Researcher: The target is TsaE, a tRNA threonylcarbamoyladenosine biosynthesis protein from an unclassified Candidatus Omnitrophota bacterium, and the design is a 64-residue minibinder.

Target sequence: MDRFTTVSAEETEQIGKRIGRRLKAGDIVALEGPLGSGKTTLVKGIAKGLGVKNEEAVASPTYVLIREYEARQPIYHMDWYRLSKVEGPDRLLTEECFNSRGITVVEWAERGKNLFPKTCIWIVLKYEGLANRAIEIVGLEI

Starting design: MRRMSILAFLRRVRRRGRPEILLVRDRDGRDWVLVVYPDPADPDAFSVEVLPASSLPRAERRVR

How does it sit?

Modeller: All structures and binding outcomes here come from computation, not measurement. The binder's helix lays I6 against target L92 and L93, and L7 against Y76, L93, E96 and C97. Binder S5 and the I6 backbone hydrogen-bond to target E96, while binder R11 pairs with E68 and hydrogen-bonds to Y76.

From the binder's sheet, W32, L34 and V50 gather around target P89, V24 and D26 meet L92, and V48 meets L65. In the binder's loops, D42 forms a salt bridge with target R67, and R27 lies near the similarly charged R91.

Researcher: Does D44N, in a binder loop, help or hurt predicted binding?

Modeller: Neither, so the starting design stays. D44 only grazes the target, whereas N44 hydrogen-bonds to the backbone of target E68 and rests against Y69. Binder F46 also gains a backbone hydrogen bond to target L65. Why these additions bring no gain is unclear.

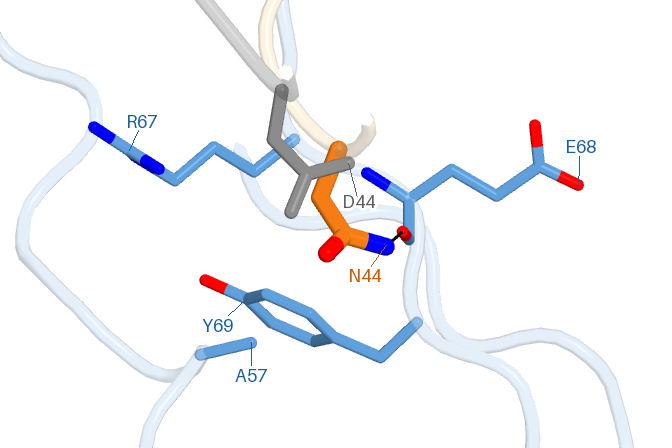
D44N, with the old side chain gray, the new one orange, and target A57, R67, E68 and Y69 blue. Throughout, dashed lines are the polar contacts of just the one model drawn; only those that persist from model to model count as bonds in the text.

Researcher: Is a mutant combining D44N with A45L, in the third strand, a predicted improvement or a regression?

Modeller: Neither; it is on par with the start and is dropped. The larger leucine leans on target V64 and R67, which alanine hardly reaches, but this time N44 only brushes the target.

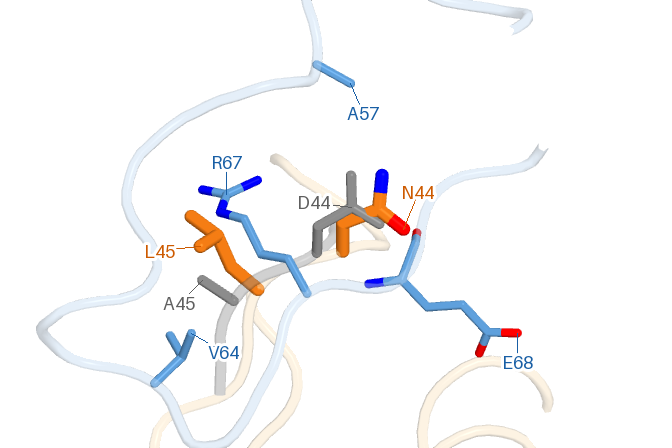
D44N and A45L with target A57, V64, R67 and E68.

Researcher: With S5T, just before the helix, and V50K, in the third strand, is the design expected to bind more tightly?

Modeller: Yes, more tightly, and it becomes the best design so far. T5 rests against target E96 where serine made a hydrogen bond. K50 keeps valine's contact with target P89 and reaches D90 for a salt bridge. Binder R27 also meets target E95, and F46 bonds to the L65 backbone. Lysine's long stem and charged tip suit a proline beside an acid, but the credit can't be split between the substitutions.

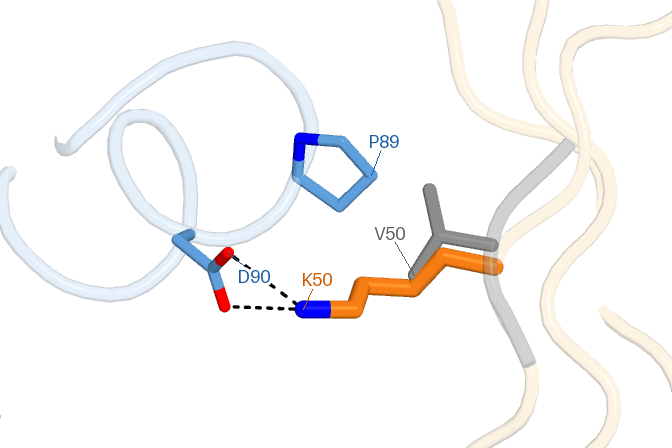
V50K with target P89 and D90.

Researcher: Could I6E, in the helix, weaken the interaction?

Modeller: Yes, it is predicted to, and it is discarded. Isoleucine nestles against target L92, L93 and E96, while the glutamate mutant can't be placed reliably on the target. A negative charge probably fits poorly between leucines and next to another acid.

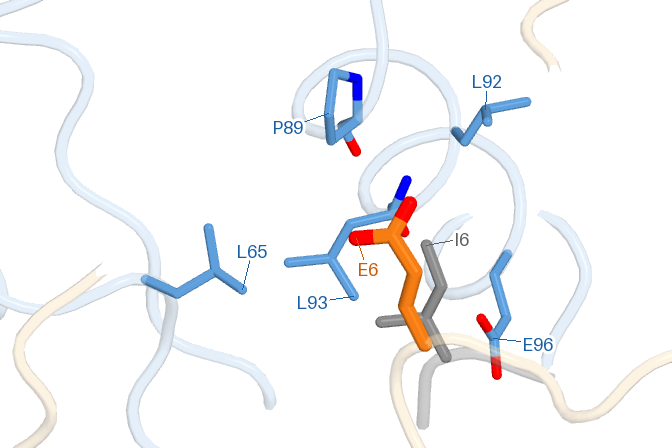
I6E with target L65, P89, L92, L93 and E96.

Researcher: Tell me if the loop substitution R27E compromises binding.

Modeller: No, predicted binding is about the same, and R27 stays. Arginine sits near the positive target R91 but forms a salt bridge with E95. Glutamate pairs with R91 instead. With both charges on offer, the swap seems just to exchange partners.

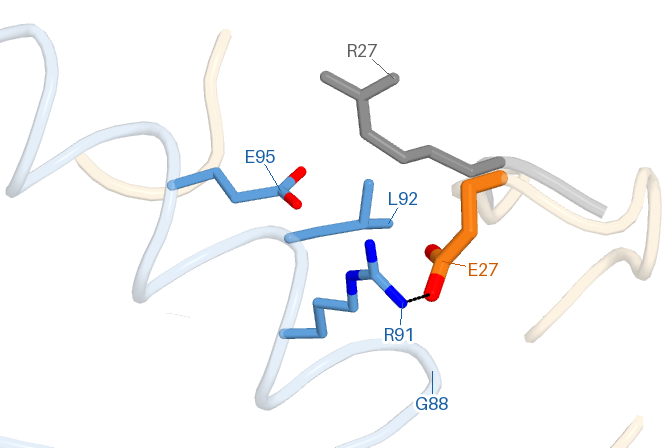
R27E with target G88, R91, L92 and E95.

Researcher: Does V48D, in the third strand, help or hurt?

Modeller: It helps in the prediction and is carried forward. Aspartate lies against target L65 as valine does, which is no obvious advantage for a charged group. Elsewhere, binder I6 and V24 reach target P89 and F46 gains a backbone hydrogen bond to I66, while binder L10 loses its contact with L65. The benefit may come from the whole binder settling differently.

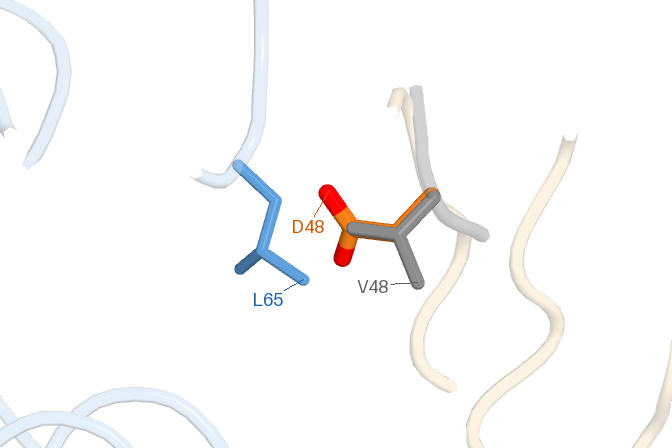
V48D with target L65.

Researcher: Is R11W, in the helix, an improvement or a regression against the best design so far?

Modeller: Neither in the prediction, so it isn't kept. Arginine's salt bridge to target E68 and hydrogen bond to Y76 disappear, and tryptophan finds no lasting partner. Binder R27 also loses contact with target R91. These links appear dispensable.

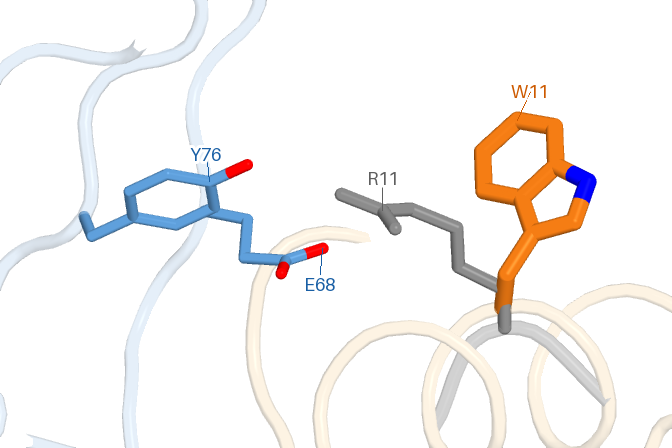
R11W with target E68 and Y76.

Researcher: Does the helix mutant L10V bind more tightly than the best design so far?

Modeller: No, it is predicted to bind far less tightly, with no dependable placement, so L10 stays. Leucine only skims target L65, I66 and L93, so direct contacts don't explain the loss. Valine is shorter and less suited to helices, and may undermine the structure that presents binder I6 and L7.

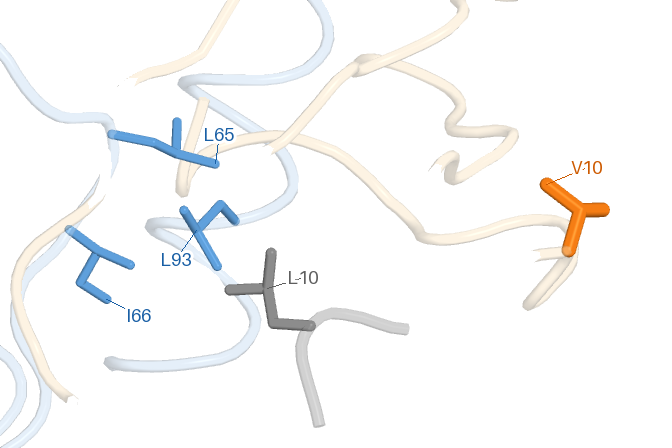
L10V laid onto the earlier design's pose, with target L65, I66 and L93.

Researcher: Could K50M weaken the interaction?

Modeller: Unlikely; it is expected to stay similar, and lysine is retained. Methionine still lies along target P89 and D90 but can't form the salt bridge, and binder R27 slips away from target R91. The charge at position 50 seems optional in this design.

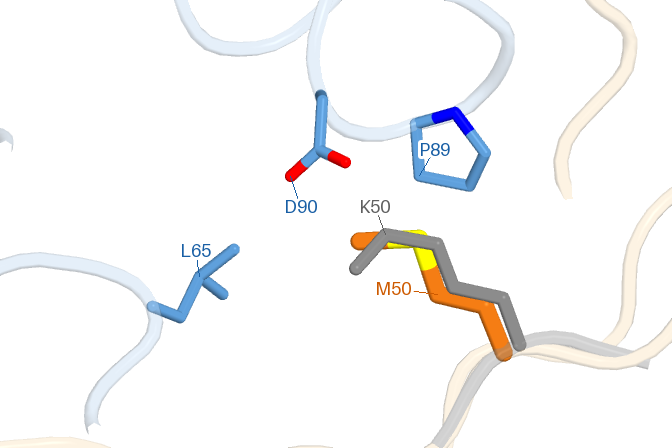
K50M with target L65, P89 and D90.

Researcher: Tell me if K50I compromises binding.

Modeller: No, modelled binding is intact, though no better, so K50 again stays. Isoleucine keeps target P89 and gives up D90. Binder W32 picks up target E87, while binder D26 and D44 lose side contacts with G88 and E68. Lysine, methionine and isoleucine all cover P89, which may be what counts here.

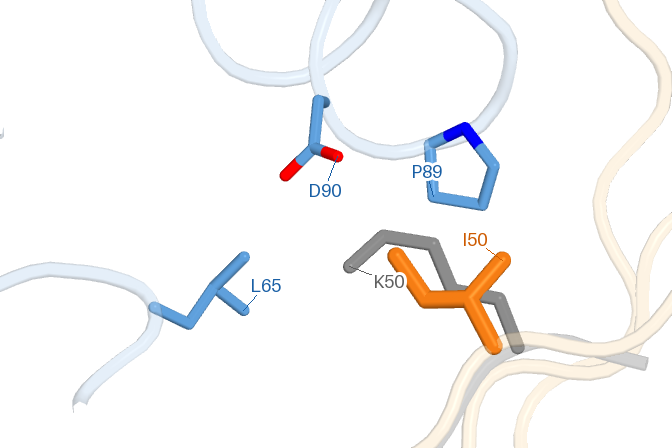
K50I with target L65, P89 and D90.

Researcher: On the design carrying S5T, V48D and V50K, does D44N help or hurt?

Modeller: It helps greatly in the prediction, giving a new best design so far. D44 already makes a backbone-to-backbone hydrogen bond with target E68 and touches Y69. Asparagine keeps both and adds a side-chain hydrogen bond to the E68 backbone. Its amide can donate where aspartate cannot, and it removes a negative charge beside an acid. Similar contacts brought no gain in the starting design, so the benefit seems to depend on the other substitutions.

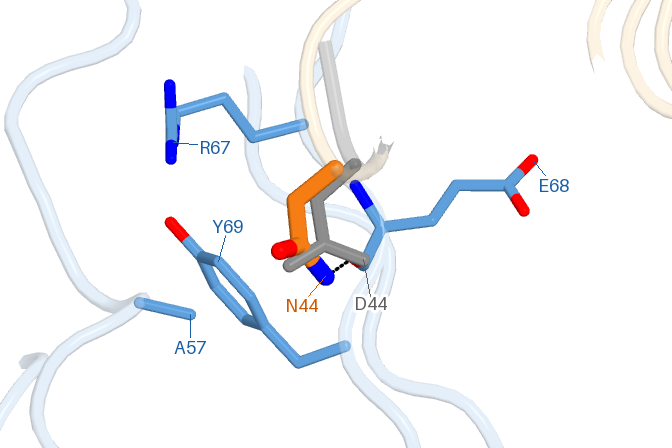
D44N with target A57, R67, E68 and Y69.

Researcher: Is R2P, near the amino terminus, an improvement or a regression?

Modeller: Neither; predicted binding is on par, and it is left out. Neither residue engages the target consistently, so this loop apparently tolerates both lost charge and a stiffer backbone.

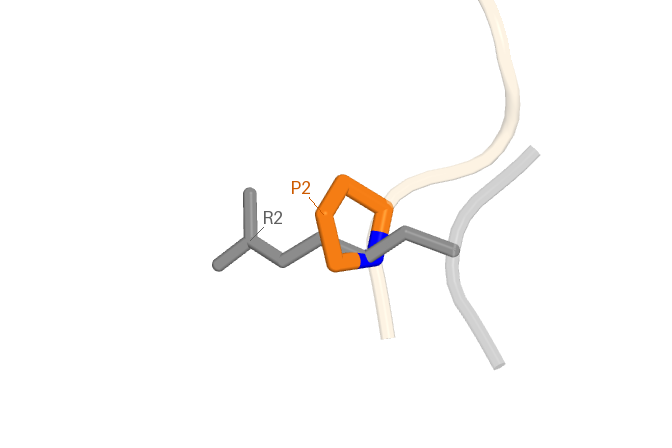
R2P, with no target residue close enough to draw.

Researcher: Does E20M, in the first strand, make binding tighter?

Modeller: No, it is expected to be about as tight, and E20 stays. Neither side chain holds on to the target, so the more hydrophobic methionine presumably has nothing there to cover.

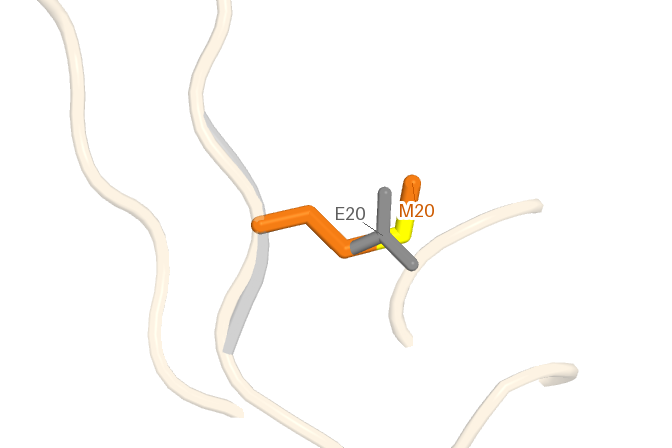
E20M, with no target residue close enough to draw.

Researcher: Could L34I, in the second strand, together with the loop substitution R58E weaken the interaction?

Modeller: Yes, the pair is predicted to weaken it and is dropped. I34 still touches target P89, and position 58 stays off the target with either charge. However, binder I6 loses P89 and binder R30 loses a salt bridge to target E87, although A45 gains target V64. Position 34 is the likelier cause, but this mutant can't separate the two.

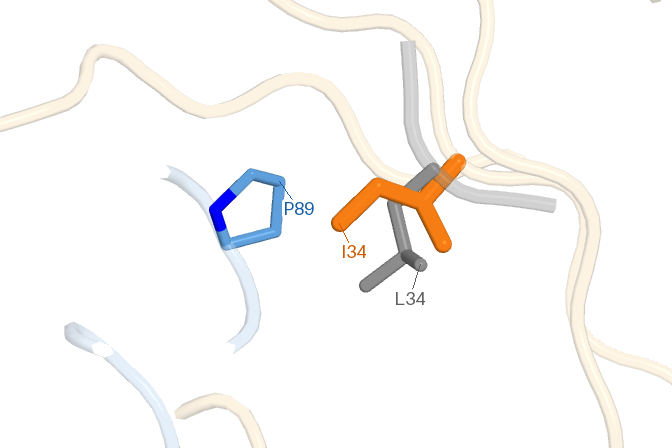
L34I with target P89.

Researcher: Tell me if R11H with L23P, in the first strand, compromises binding.

Modeller: No, predicted binding holds level, and neither is adopted. H11 trades arginine's hydrogen bond to target Y76 for one to E68. Position 23 has no stable target contact before or after. Binder V24 loses target L92 and A45 gains V64. Proline often disrupts strands, but no net cost shows here.

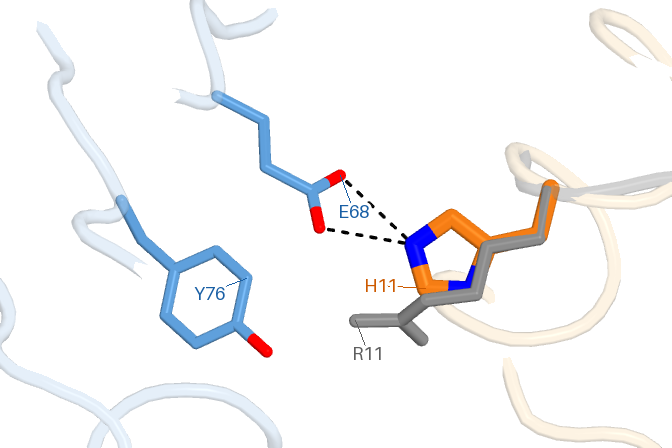
R11H with target E68 and Y76.

Researcher: Do R14K, in the helix, and N44I together help or hurt?

Modeller: They hurt badly in the prediction, and both are discarded. The shorter lysine loses arginine's salt bridge to target E68. Isoleucine touches target A57 and Y69 and keeps the backbone-to-backbone bond with E68, but can't make asparagine's side-chain bond. Binder F46 also loses side contact with target I66, while L10 and A45 gain L65 and V64. Both substitutions loosen the hold on E68, and either could be responsible.

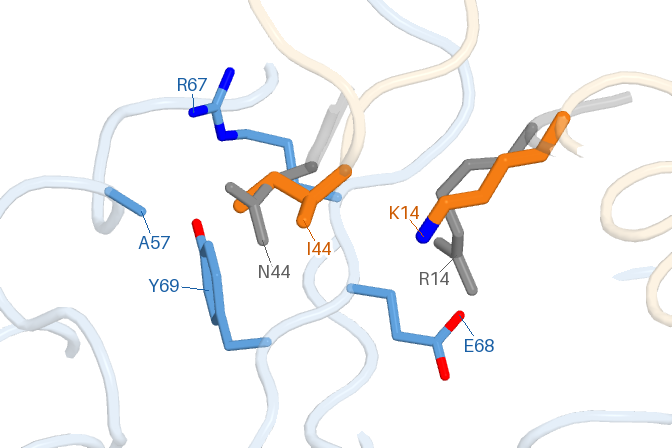
N44I and R14K with target A57, R67, E68 and Y69.

Researcher: Is R11H alone an improvement or a regression?

Modeller: Neither, by the prediction, so R11 remains. Histidine again hydrogen-bonds to target E68 in place of Y76, and binder A45 gains target V64. As with tryptophan, position 11 looks tolerant.

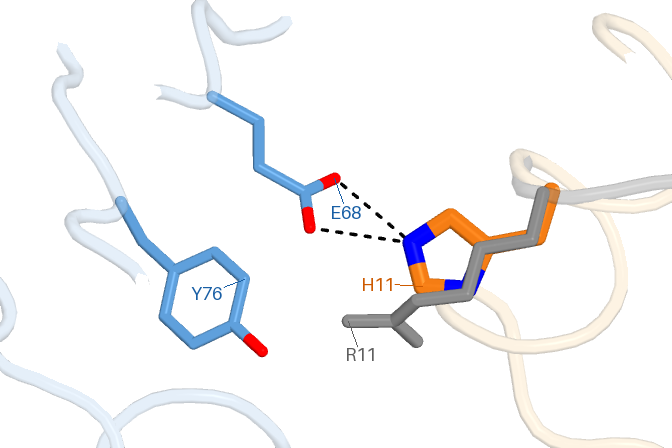
R11H with target E68 and Y76.

Researcher: Does the mutant with L7F, in the helix, and V24I, in the first strand, bind more tightly?

Modeller: No, it is predicted to bind less tightly and isn't kept. F7 retains leucine's contacts with target Y76, L93, E96 and C97, including the backbone bond to E96. I24 keeps target P89 but loses L92, and binder R11 loses its bond to Y76. Other mutants tolerate each of those losses, so the added bulk may be the trouble, at either position or both.

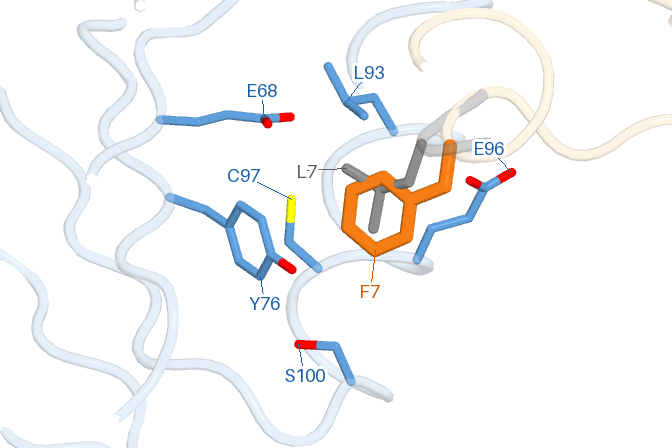
L7F with target E68, Y76, L93, E96, C97 and S100.

Researcher: Could L34I alone weaken the interaction?

Modeller: Yes, it is predicted to weaken it severely, so L34 stays. Isoleucine still touches target P89, but binder I6 loses that contact, as in the mutant that included R58E. Branching closer to the backbone may disturb how the binder's helix and sheet close around the proline. Why the loss is milder with R58E is unexplained.

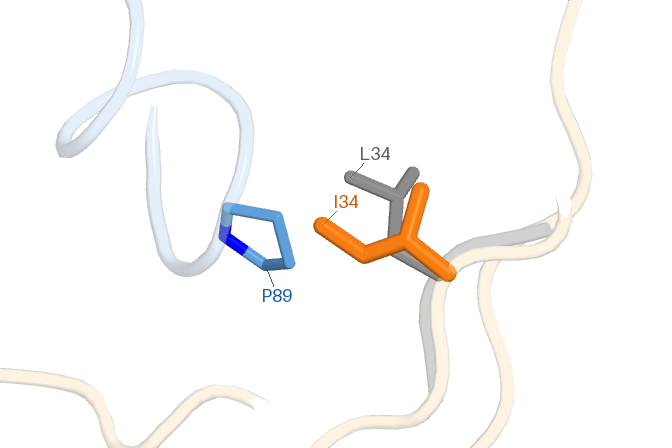
L34I with target P89.

Researcher: Which design is best overall?

Modeller: The one carrying S5T, D44N, V48D and V50K. It is predicted to bind far better than the start, with a confidently modelled interface.

Final design: MRRMTILAFLRRVRRRGRPEILLVRDRDGRDWVLVVYPDPADPNAFSDEKLPASSLPRAERRVR

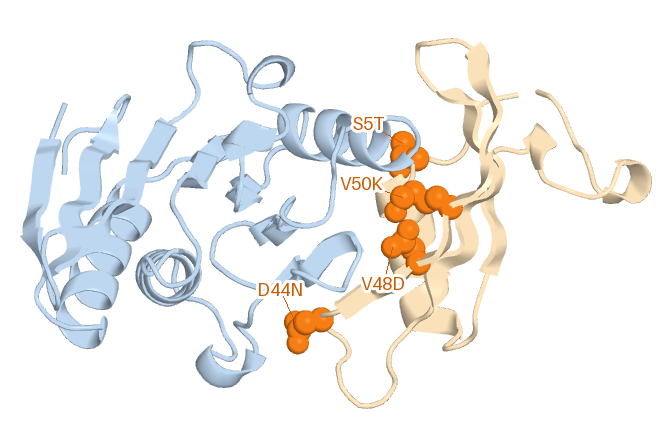
The final complex, with the target pale blue, the binder pale orange, and side chains that differ from the start as orange spheres.

Researcher: What does this target want from a binder?

Modeller: The predictions favor a closely fitted hydrophobic surface over the target's helical stretch from P89 to C97. Binder I6 and L7 cover its leucines and bond to E96 through their backbone, while V24, W32 and L34 surround P89. Leucine is preferred at binder positions 10 and 34, where shape appears critical.

They also favor pairing with the target strand from L65 to Y69, through the backbones of binder F46 and N44. Asparagine at 44 adds a side-chain bond to the E68 backbone, and pays off in the design with T5, D48 and K50. Aspartate beats valine at 48, perhaps indirectly.

The tested changes at binder positions 2, 11, 20 and 27 make little predicted difference, and position 50 accepts lysine, methionine or isoleucine against P89. The predictions argue against glutamate at 6, valine at 10, isoleucine at 34, and the combinations L7F with V24I and R14K with N44I.